The target is a DUF7674 domain-containing protein from Gemmatimonadota. Its site is a mostly helical surface that mixes hydrophobic and charged side chains, and the binder is a 125-residue nanobody (VHH).

Target sequence: MSSFLESTLLSSCPDLRESWQAHRRSFGPGEEPDDQMLLDAVRRHVLGLLAAGRAAEFSRFARALERLIGEADPILYDLLREGLLRPLARDVREAGVEPSCVAPYLGARTSLAWPKEP

Starting nanobody: QVQLQESGGGLVQPGGSLRLSCAASGLTFIIYAMGWFRQAPGKEREFVAMIDTILGRTDYADSVKGRFTISRDNGKNTVYLQMDSLKPEDTAVYYCAAMGNPFTDPRLARGYDSWGQGTQVTVSS

Structure prediction before any mutation:
Amino acid sequence: MSSFLESTLLSSCPDLRESWQAHRRSFGPGEEPDDQMLLDAVRRHVLGLLAAGRAAEFSRFARALERLIGEADPILYDLLREGLLRPLARDVREAGVEPSCVAPYLGARTSLAWPKEP
Amino acid sequence: QVQLQESGGGLVQPGGSLRLSCAASGLTFIIYAMGWFRQAPGKEREFVAMIDTILGRTDYADSVKGRFTISRDNGKNTVYLQMDSLKPEDTAVYYCAAMGNPFTDPRLARGYDSWGQGTQVTVSS
Repeated sequence: MSSFLESTLLSSCPDLRESWQAHRRSFGPGEEPDDQMLLDAVRRHVLGLLAAGRAAEFSRFARALERLIGEADPILYDLLREGLLRPLARDVREAGVEPSCVAPYLGARTSLAWPKEP
Repeated sequence: QVQLQESGGGLVQPGGSLRLSCAASGLTFIIYAMGWFRQAPGKEREFVAMIDTILGRTDYADSVKGRFTISRDNGKNTVYLQMDSLKPEDTAVYYCAAMGNPFTDPRLARGYDSWGQGTQVTVSS
């Protein structure tokens, strides 16, 4: 698990910190979270924020995402694009979330990386 | 925090149908999934069905696929389990559960942090 990825995402989604700690406490010896597991949970959370109209919280996430993309090496960038942005864009469309609830909050680098079509 | 109340259990003939309901109250945070589990006497609690509360995607245990249907209302307050073509093997206490932690697996009982008291379903032989 990349500590930059984890710390940045959990800082931007503080409601997830307690859930993350509870999740880690539930692990047995052979069970370790990986980067994709974190991205999947963040995606579920962010989609929930959008569905609930919690725009300020989504905006905080979007600012953190912009920082991650801007500082990402090629491996992290690909992980973010394929493991988070692409599935999130798909879920946003499937949930019927209006583009106006998402697009205005995305920074320039995130907007460029955001898939136009899934 | 989240309170879950099941209803709709009862006695039914083989081949019959029942509809279980689960009402959720006390919501203070996002619920990511709701599920139904069942426990027969002397057996482990087993997964029956789950629904993603935002996208509405569903998943089922192989033993009930095609016979049971999970659904919920748009208000996120009530989840239903329509049980058709019931068999004696479906006899169990059915539990409703809610997942407030997005890091967990919705097919596993340990992935759920809120549980109802259960409702008995008996399919007479």

All structures and outcomes here are computed, and none has been confirmed by experiment. Numbering is sequential along each chain and follows no antibody scheme. Every substitution is made in the working design, meaning the best nanobody so far, and is judged against it.

Q: Leu55 in CDR2 rests against the target's Leu47, Asp91, Glu94 and Ala95. Does p.Leu55Gly reduce predicted affinity?

A: Yes, predicted affinity falls sharply, and Leu55 stays. No reliable bound arrangement emerges. Glycine removes the side chain and loosens the backbone, either of which could unsettle this loop.

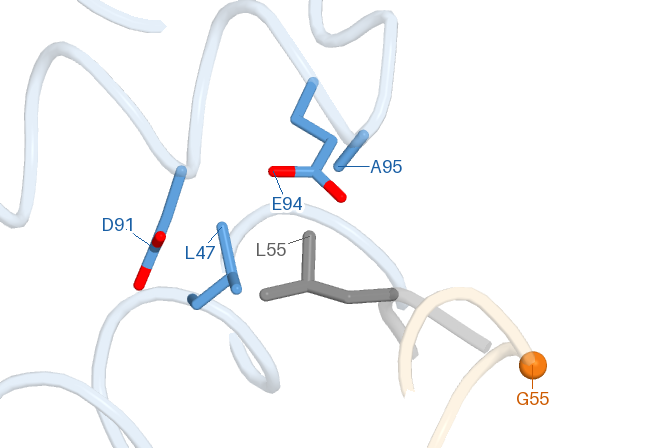
Close-up of p.Leu55Gly laid onto the earlier pose, with the old side chain gray, the new residue orange and target Leu47, Asp91, Glu94 and Ala95 blue. Each close-up shows one of several predicted models, with close polar atoms joined by dashes; the text counts only contacts that most of the models share.

Q: In CDR3, Gly100 grazes target Ser19 and Thr104 grazes target Arg44. Evaluate p.Gly100Leu + p.Thr104Arg: is the predicted binder better, worse or equivalent?

A: A far worse binder is predicted, and both substitutions are dropped. The nanobody cannot be placed with confidence. Added bulk, or a positive charge near target Arg44, may be responsible, but the two effects cannot be separated.

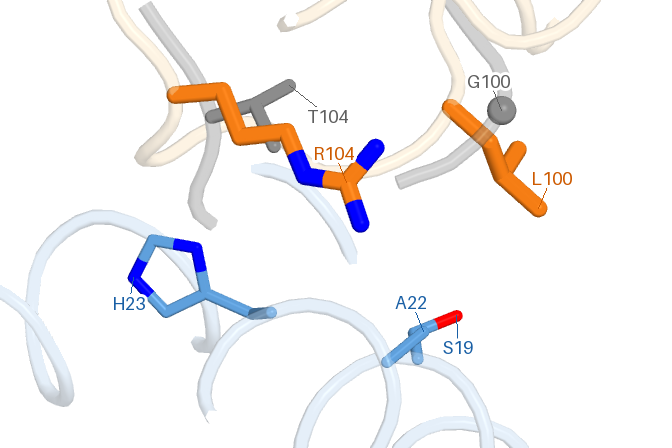
The pair p.Gly100Leu + p.Thr104Arg is laid onto the earlier pose, with target Ser19, Ala22 and His23.

Q: Binder Leu55 lies against the target patch around Leu47, while binder Thr104 just reaches target Arg44. Could you tell me whether p.Leu55Phe + p.Thr104Lys weakens predicted binding?

A: Yes, predicted binding is much weaker, so neither is kept. There is no dependable pose to inspect. The ring may crowd its patch and the lysine may repel target Arg44, though this design isolates neither.

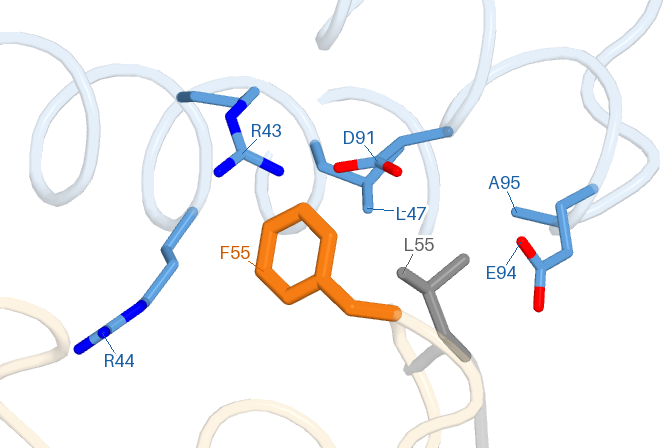
Here p.Leu55Phe is laid onto the earlier pose, with target Arg43, Arg44, Leu47, Asp91, Glu94 and Ala95.

Q: Phe103 in CDR3 nestles among target Ser19, Trp20, His23, Leu38 and Ala41. Is p.Phe103Pro predicted to be a gain-of-affinity substitution?

A: No, it greatly reduces predicted affinity, and Phe103 stays. The complex becomes uncertain. Proline probably cannot fill the space the aromatic ring occupies between the helices, and it also restricts the loop's backbone.

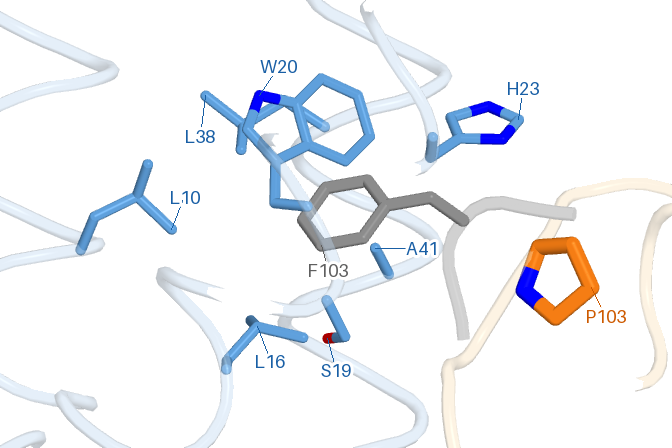
Close-up of p.Phe103Pro among target residues including Ser19, Trp20, His23, Leu38 and Ala41.

Q: Arg57 in CDR2 forms salt bridges with target Asp91 and Glu94, close to the like charge of target Arg90. Is the p.Arg57His version expected to bind better than the working design?

A: No, they are predicted to be on par, and Arg57 remains. His57 trades the salt bridges for a hydrogen bond to target Glu94. Less repulsion from target Arg90 may offset the lost attraction.

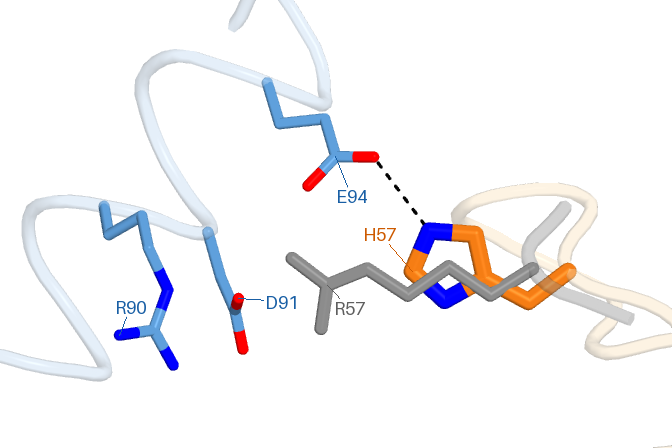
Close-up of p.Arg57His with target Arg90, Asp91 and Glu94.

Q: Ile54 in CDR2 leans on target Leu47 and Gly48. True or false: p.Ile54Phe makes predicted binding weaker.

A: False; predicted binding barely shifts, and Ile54 is retained. Phe54 keeps both contacts and also reaches target Ala51. The position seems to have room for a larger hydrophobic group without profiting from it.

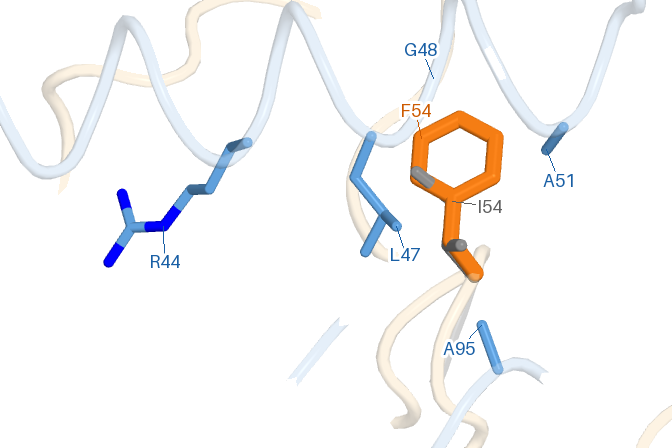
Close-up of p.Ile54Phe with target Arg44, Leu47, Gly48, Ala51 and Ala95.

Q: Binder Leu55 touches target Leu47, Asp91, Glu94 and Ala95. Does p.Leu55Phe alone reduce predicted affinity?

A: Yes, predicted affinity decreases, and leucine is kept. Again no trustworthy pose appears. Since glycine also fares poorly, this patch seems to suit a medium aliphatic side chain. The loss is smaller than with p.Leu55Phe + p.Thr104Lys, suggesting that the lysine does harm of its own in that pair.

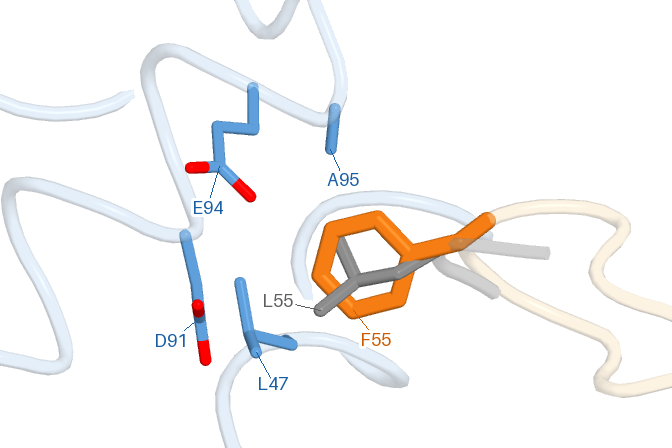
Close-up of p.Leu55Phe with target Leu47, Asp91, Glu94 and Ala95.

Q: Gly100 in CDR3 makes only glancing contact with target Ser19. Evaluate p.Gly100Thr: better, worse or equivalent in predicted binding?

A: A better binder is predicted, and Thr100 enters the working design. It still only brushes target Ser19, so contacts do not explain the gain. A small branched residue may steady the loop where glycine leaves it flexible.

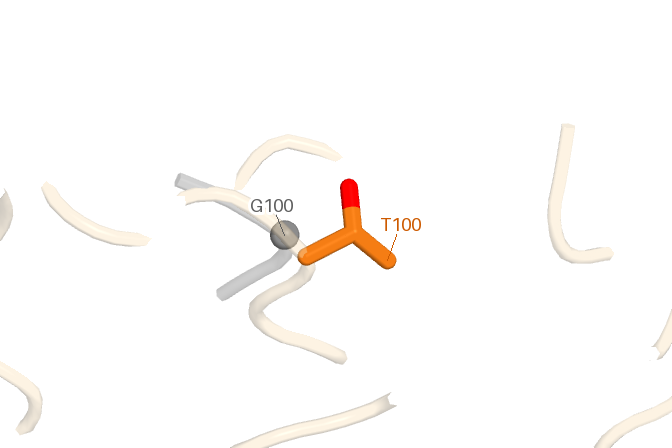
Close-up of p.Gly100Thr, with no target residue near enough to draw.

Q: In the updated working design, Arg57 still pairs with target Asp91 and Glu94. Might p.Arg57Lys make this a weaker binder in the prediction?

A: Not weaker, just equivalent in predicted binding, so Arg57 stays. Lys57 has no lasting contact with the target. Together with the histidine result, this suggests that these salt bridges contribute little overall, as is common for pairs exposed to water.

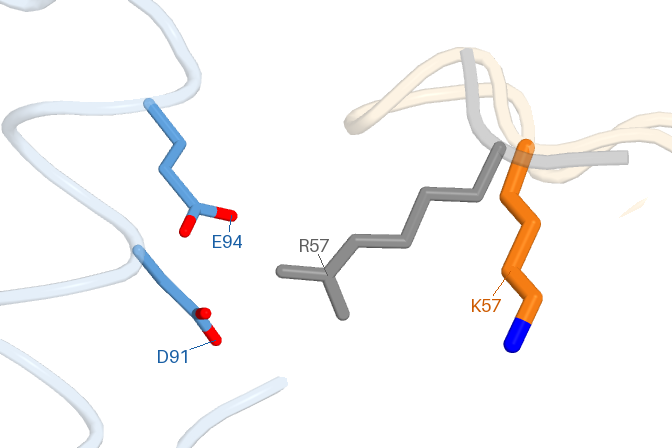
Close-up of p.Arg57Lys with target Asp91 and Glu94.

Q: Pro102 in CDR3 sits against target Leu16, Ala41 and Arg44, with a backbone hydrogen bond to that arginine. Does p.Pro102Asn bring a gain in predicted affinity?

A: No, predicted affinity drops steeply, and proline remains. Asn102 keeps the contacts with target Ala41 and Arg44 and adds a hydrogen bond to the Ala41 backbone. However, it loses target Leu16, and binder Phe103 loses target Leu38. The extra bond apparently cannot replace proline's compact nonpolar fit and its hold on loop shape.

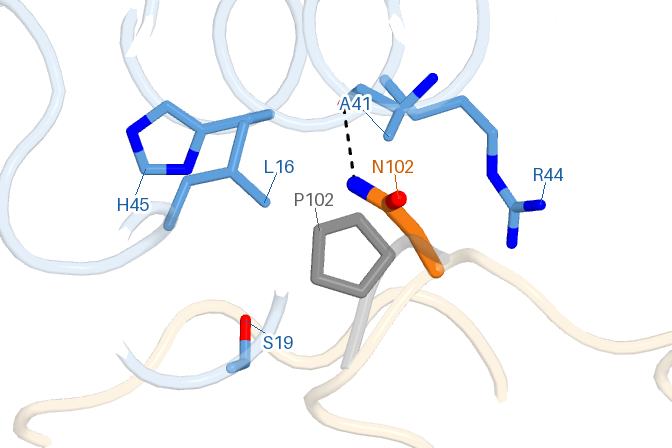
Close-up of p.Pro102Asn with target Leu16, Ser19, Ala41, Arg44 and His45.

Q: Phe29 in CDR1 has no consistent contact with the target. Is the p.Phe29Met version expected to bind better than the working design?

A: Yes, it is predicted to be the better binder, and Met29 is carried forward. It makes no consistent target contact either, so the interface offers no explanation. A more flexible side chain might change how CDR1 settles.

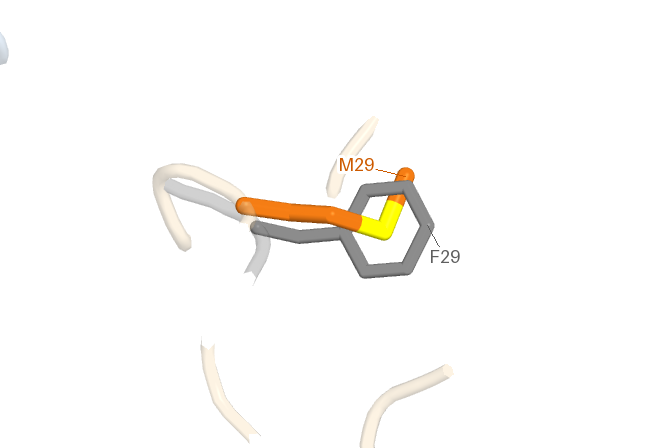
Close-up of p.Phe29Met, with no target residue within drawing range.

Q: Arg110 in CDR3 makes no stable contact with the target. True or false: p.Arg110Ser weakens predicted binding.

A: False; predicted binding hardly moves, and the working design is unchanged. Ser110 also lacks a target partner, which probably explains why the lost charge and length matter so little.

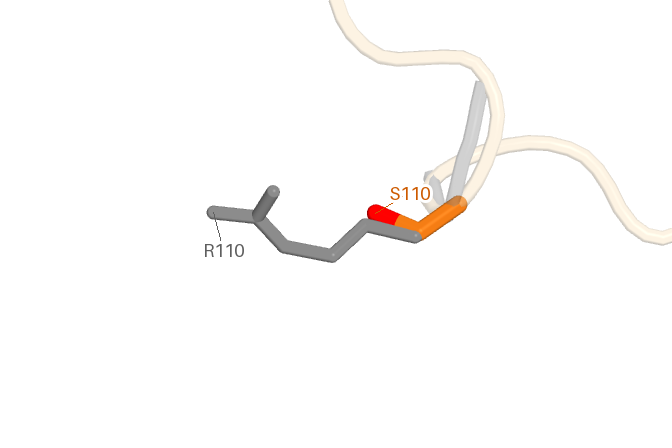
Close-up of p.Arg110Ser, with no target residue close enough to show.

Q: Binder Leu55 meets target Leu47, Asp91, Glu94 and Ala95, and binder Pro102 meets target Leu16, Ala41 and Arg44. Does p.Leu55Glu + p.Pro102Ser reduce predicted affinity?

A: Yes, predicted affinity decreases greatly, and both are discarded. No convincing pose remains. Glutamate may be repelled by target Asp91 and Glu94, while serine, like asparagine, lacks proline's rigid ring. Their shares of the loss are unknown.

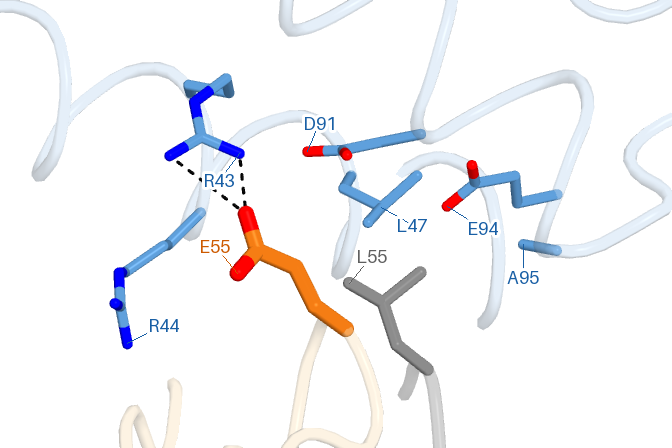
Close-up of p.Leu55Glu with target residues including Leu47, Asp91, Glu94 and Ala95.

Q: Tyr32 in CDR1 lies against target Arg44 and His45 and hydrogen-bonds to the histidine, while binder Arg110 has no regular target partner. Evaluate p.Tyr32Glu + p.Arg110Ser: better, worse or equivalent in predicted binding?

A: A better binder is predicted, and both substitutions join the working design. Glu32 forms a salt bridge and a backbone hydrogen bond with target Arg44, while Ser110 stays unengaged.

Other contacts rearrange too. Binder Asp52 gains a salt bridge to target Arg44, binder Thr28 gains a backbone hydrogen bond to target Arg54, and binder Met29 now touches target Asp15. Meanwhile binder Ile54 loses target Gly48, and binder Leu55 loses target Leu47 and Glu94. Because p.Arg110Ser alone is neutral, Glu32 probably drives the gain by complementing the positive charge of target Arg44.

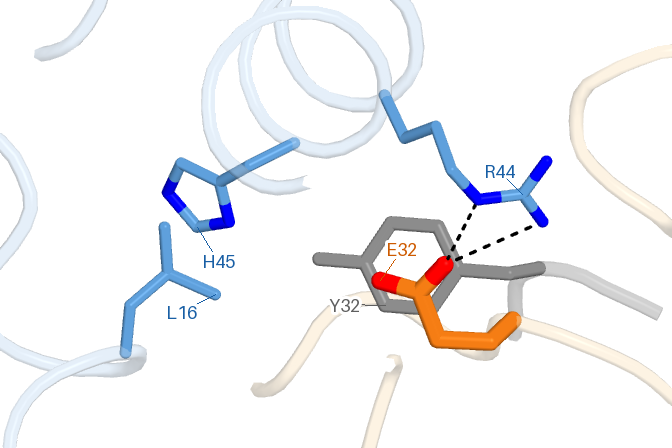
Close-up of p.Tyr32Glu with target Leu16, Arg44 and His45.

Q: Binder Ile54 now rests on target Arg44 and Leu47, and binder Phe103 on target Ser19, Trp20, His23 and Ala41. Could you tell me whether p.Ile54Asp + p.Phe103Met weakens predicted binding?

A: Yes, a much weaker binder is predicted, and neither is adopted. The nanobody's placement becomes unreliable. Aspartate puts a charge beside hydrophobic target Leu47, and methionine lacks a flat aromatic face, so either could account for the loss.

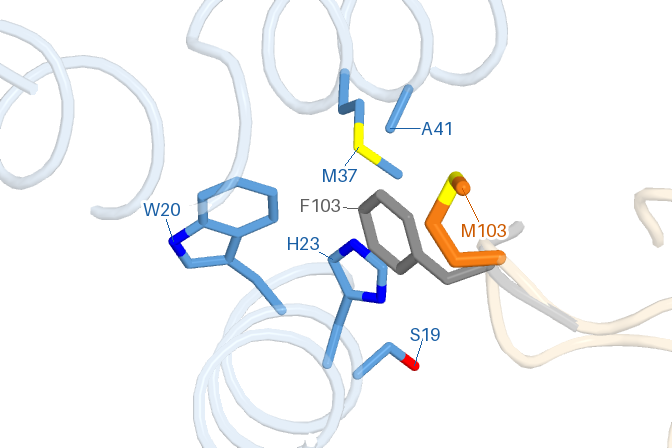
Here p.Phe103Met is laid onto the earlier pose, with target Ser19, Trp20, His23, Met37 and Ala41.

Q: Thr28 in CDR1 has a backbone hydrogen bond to target Arg54, and binder Pro102 fits against target Leu16 and Ala41. Is p.Thr28Ile + p.Pro102Trp a predicted gain in affinity?

A: No, it lowers predicted affinity severely, and both are set aside. The pose shifts, with Ile28 only skimming target Arg54 and Trp102 lying against target Arg44. Binder Met29 loses target Asp15 and binder Ile54 loses target Arg44, although binder Leu55 regains target Leu47, Glu94 and Ala95. Tryptophan is plausibly too large for proline's niche, but Ile28 may also contribute.

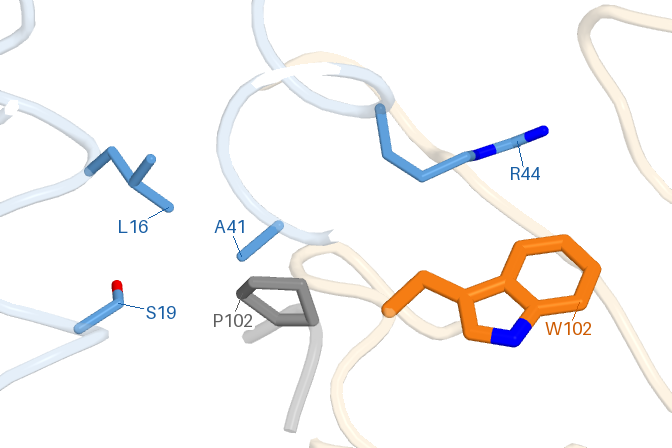
Close-up of p.Pro102Trp with target Leu16, Ser19, Ala41 and Arg44.

Q: Binder Glu32 holds target Arg44 through a salt bridge and a backbone hydrogen bond. Is the p.Glu32Arg version expected to bind better than the working design?

A: No, it is predicted to be a far poorer binder, and Glu32 stays. Arg32 lies against target Arg44 and His45 with no salt bridge. Binder Thr28, Met29 and Asp52 lose their respective links to target Arg54, Asp15 and Arg44, while binder Leu55 returns to target Leu47, Glu94 and Ala95. Glutamate outperforms both neutral tyrosine and positive arginine, which points to charge complementarity as the likely reason.

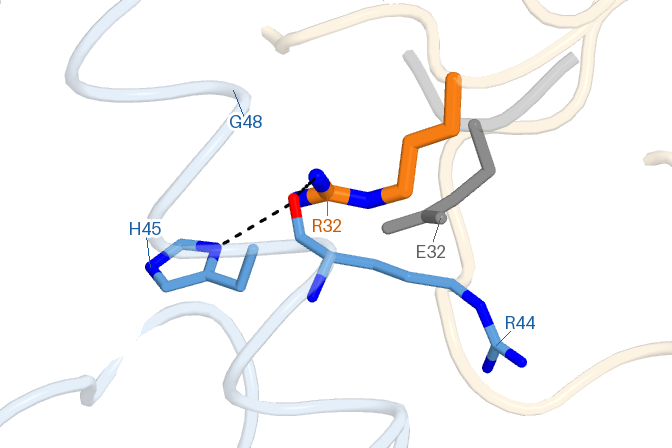
Close-up of p.Glu32Arg with target Arg44, His45 and Gly48.

The best design overall carries p.Phe29Met + p.Tyr32Glu + p.Gly100Thr + p.Arg110Ser. It is predicted to bind far better than the starting nanobody, and its interface is modelled with confidence.

Final nanobody: QVQLQESGGGLVQPGGSLRLSCAASGLTMIIEAMGWFRQAPGKEREFVAMIDTILGRTDYADSVKGRFTISRDNGKNTVYLQMDSLKPEDTAVYYCAAMTNPFTDPRLASGYDSWGQGTQVTVSS

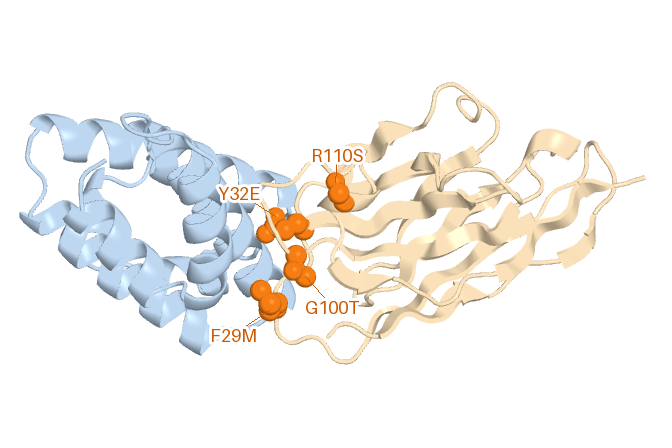
The whole final complex shows the target pale blue, the binder pale orange and the side chains that differ from the start as orange spheres.

For this target, the predictions favor acidic side chains at binder positions 32 and 52, around target Arg44. In CDR3 they favor compact, rigid Pro102 against target Leu16 and Ala41, and aromatic Phe103 against target Ser19, Trp20, His23 and Ala41. Hydrophobic binder residues add support, with Ile30 on target Gly48 and Leu49, and Ile54 on target Arg44 and Leu47. Binder Thr28 and Met29 extend the interface to target Arg54 and Asp15. The gains from binder Met29 and Thr100 arise without new contacts, so loop shape may matter as well, whereas positions 57 and 110 tolerate the replacements tried.

The predictions disfavor a positive charge at binder position 32, the replacements tried for Pro102 and Phe103, and probably a basic residue at 104. They also disfavor glycine or phenylalanine at 55 in the starting arrangement, although Leu55 is no longer among the main contacts in the final complex.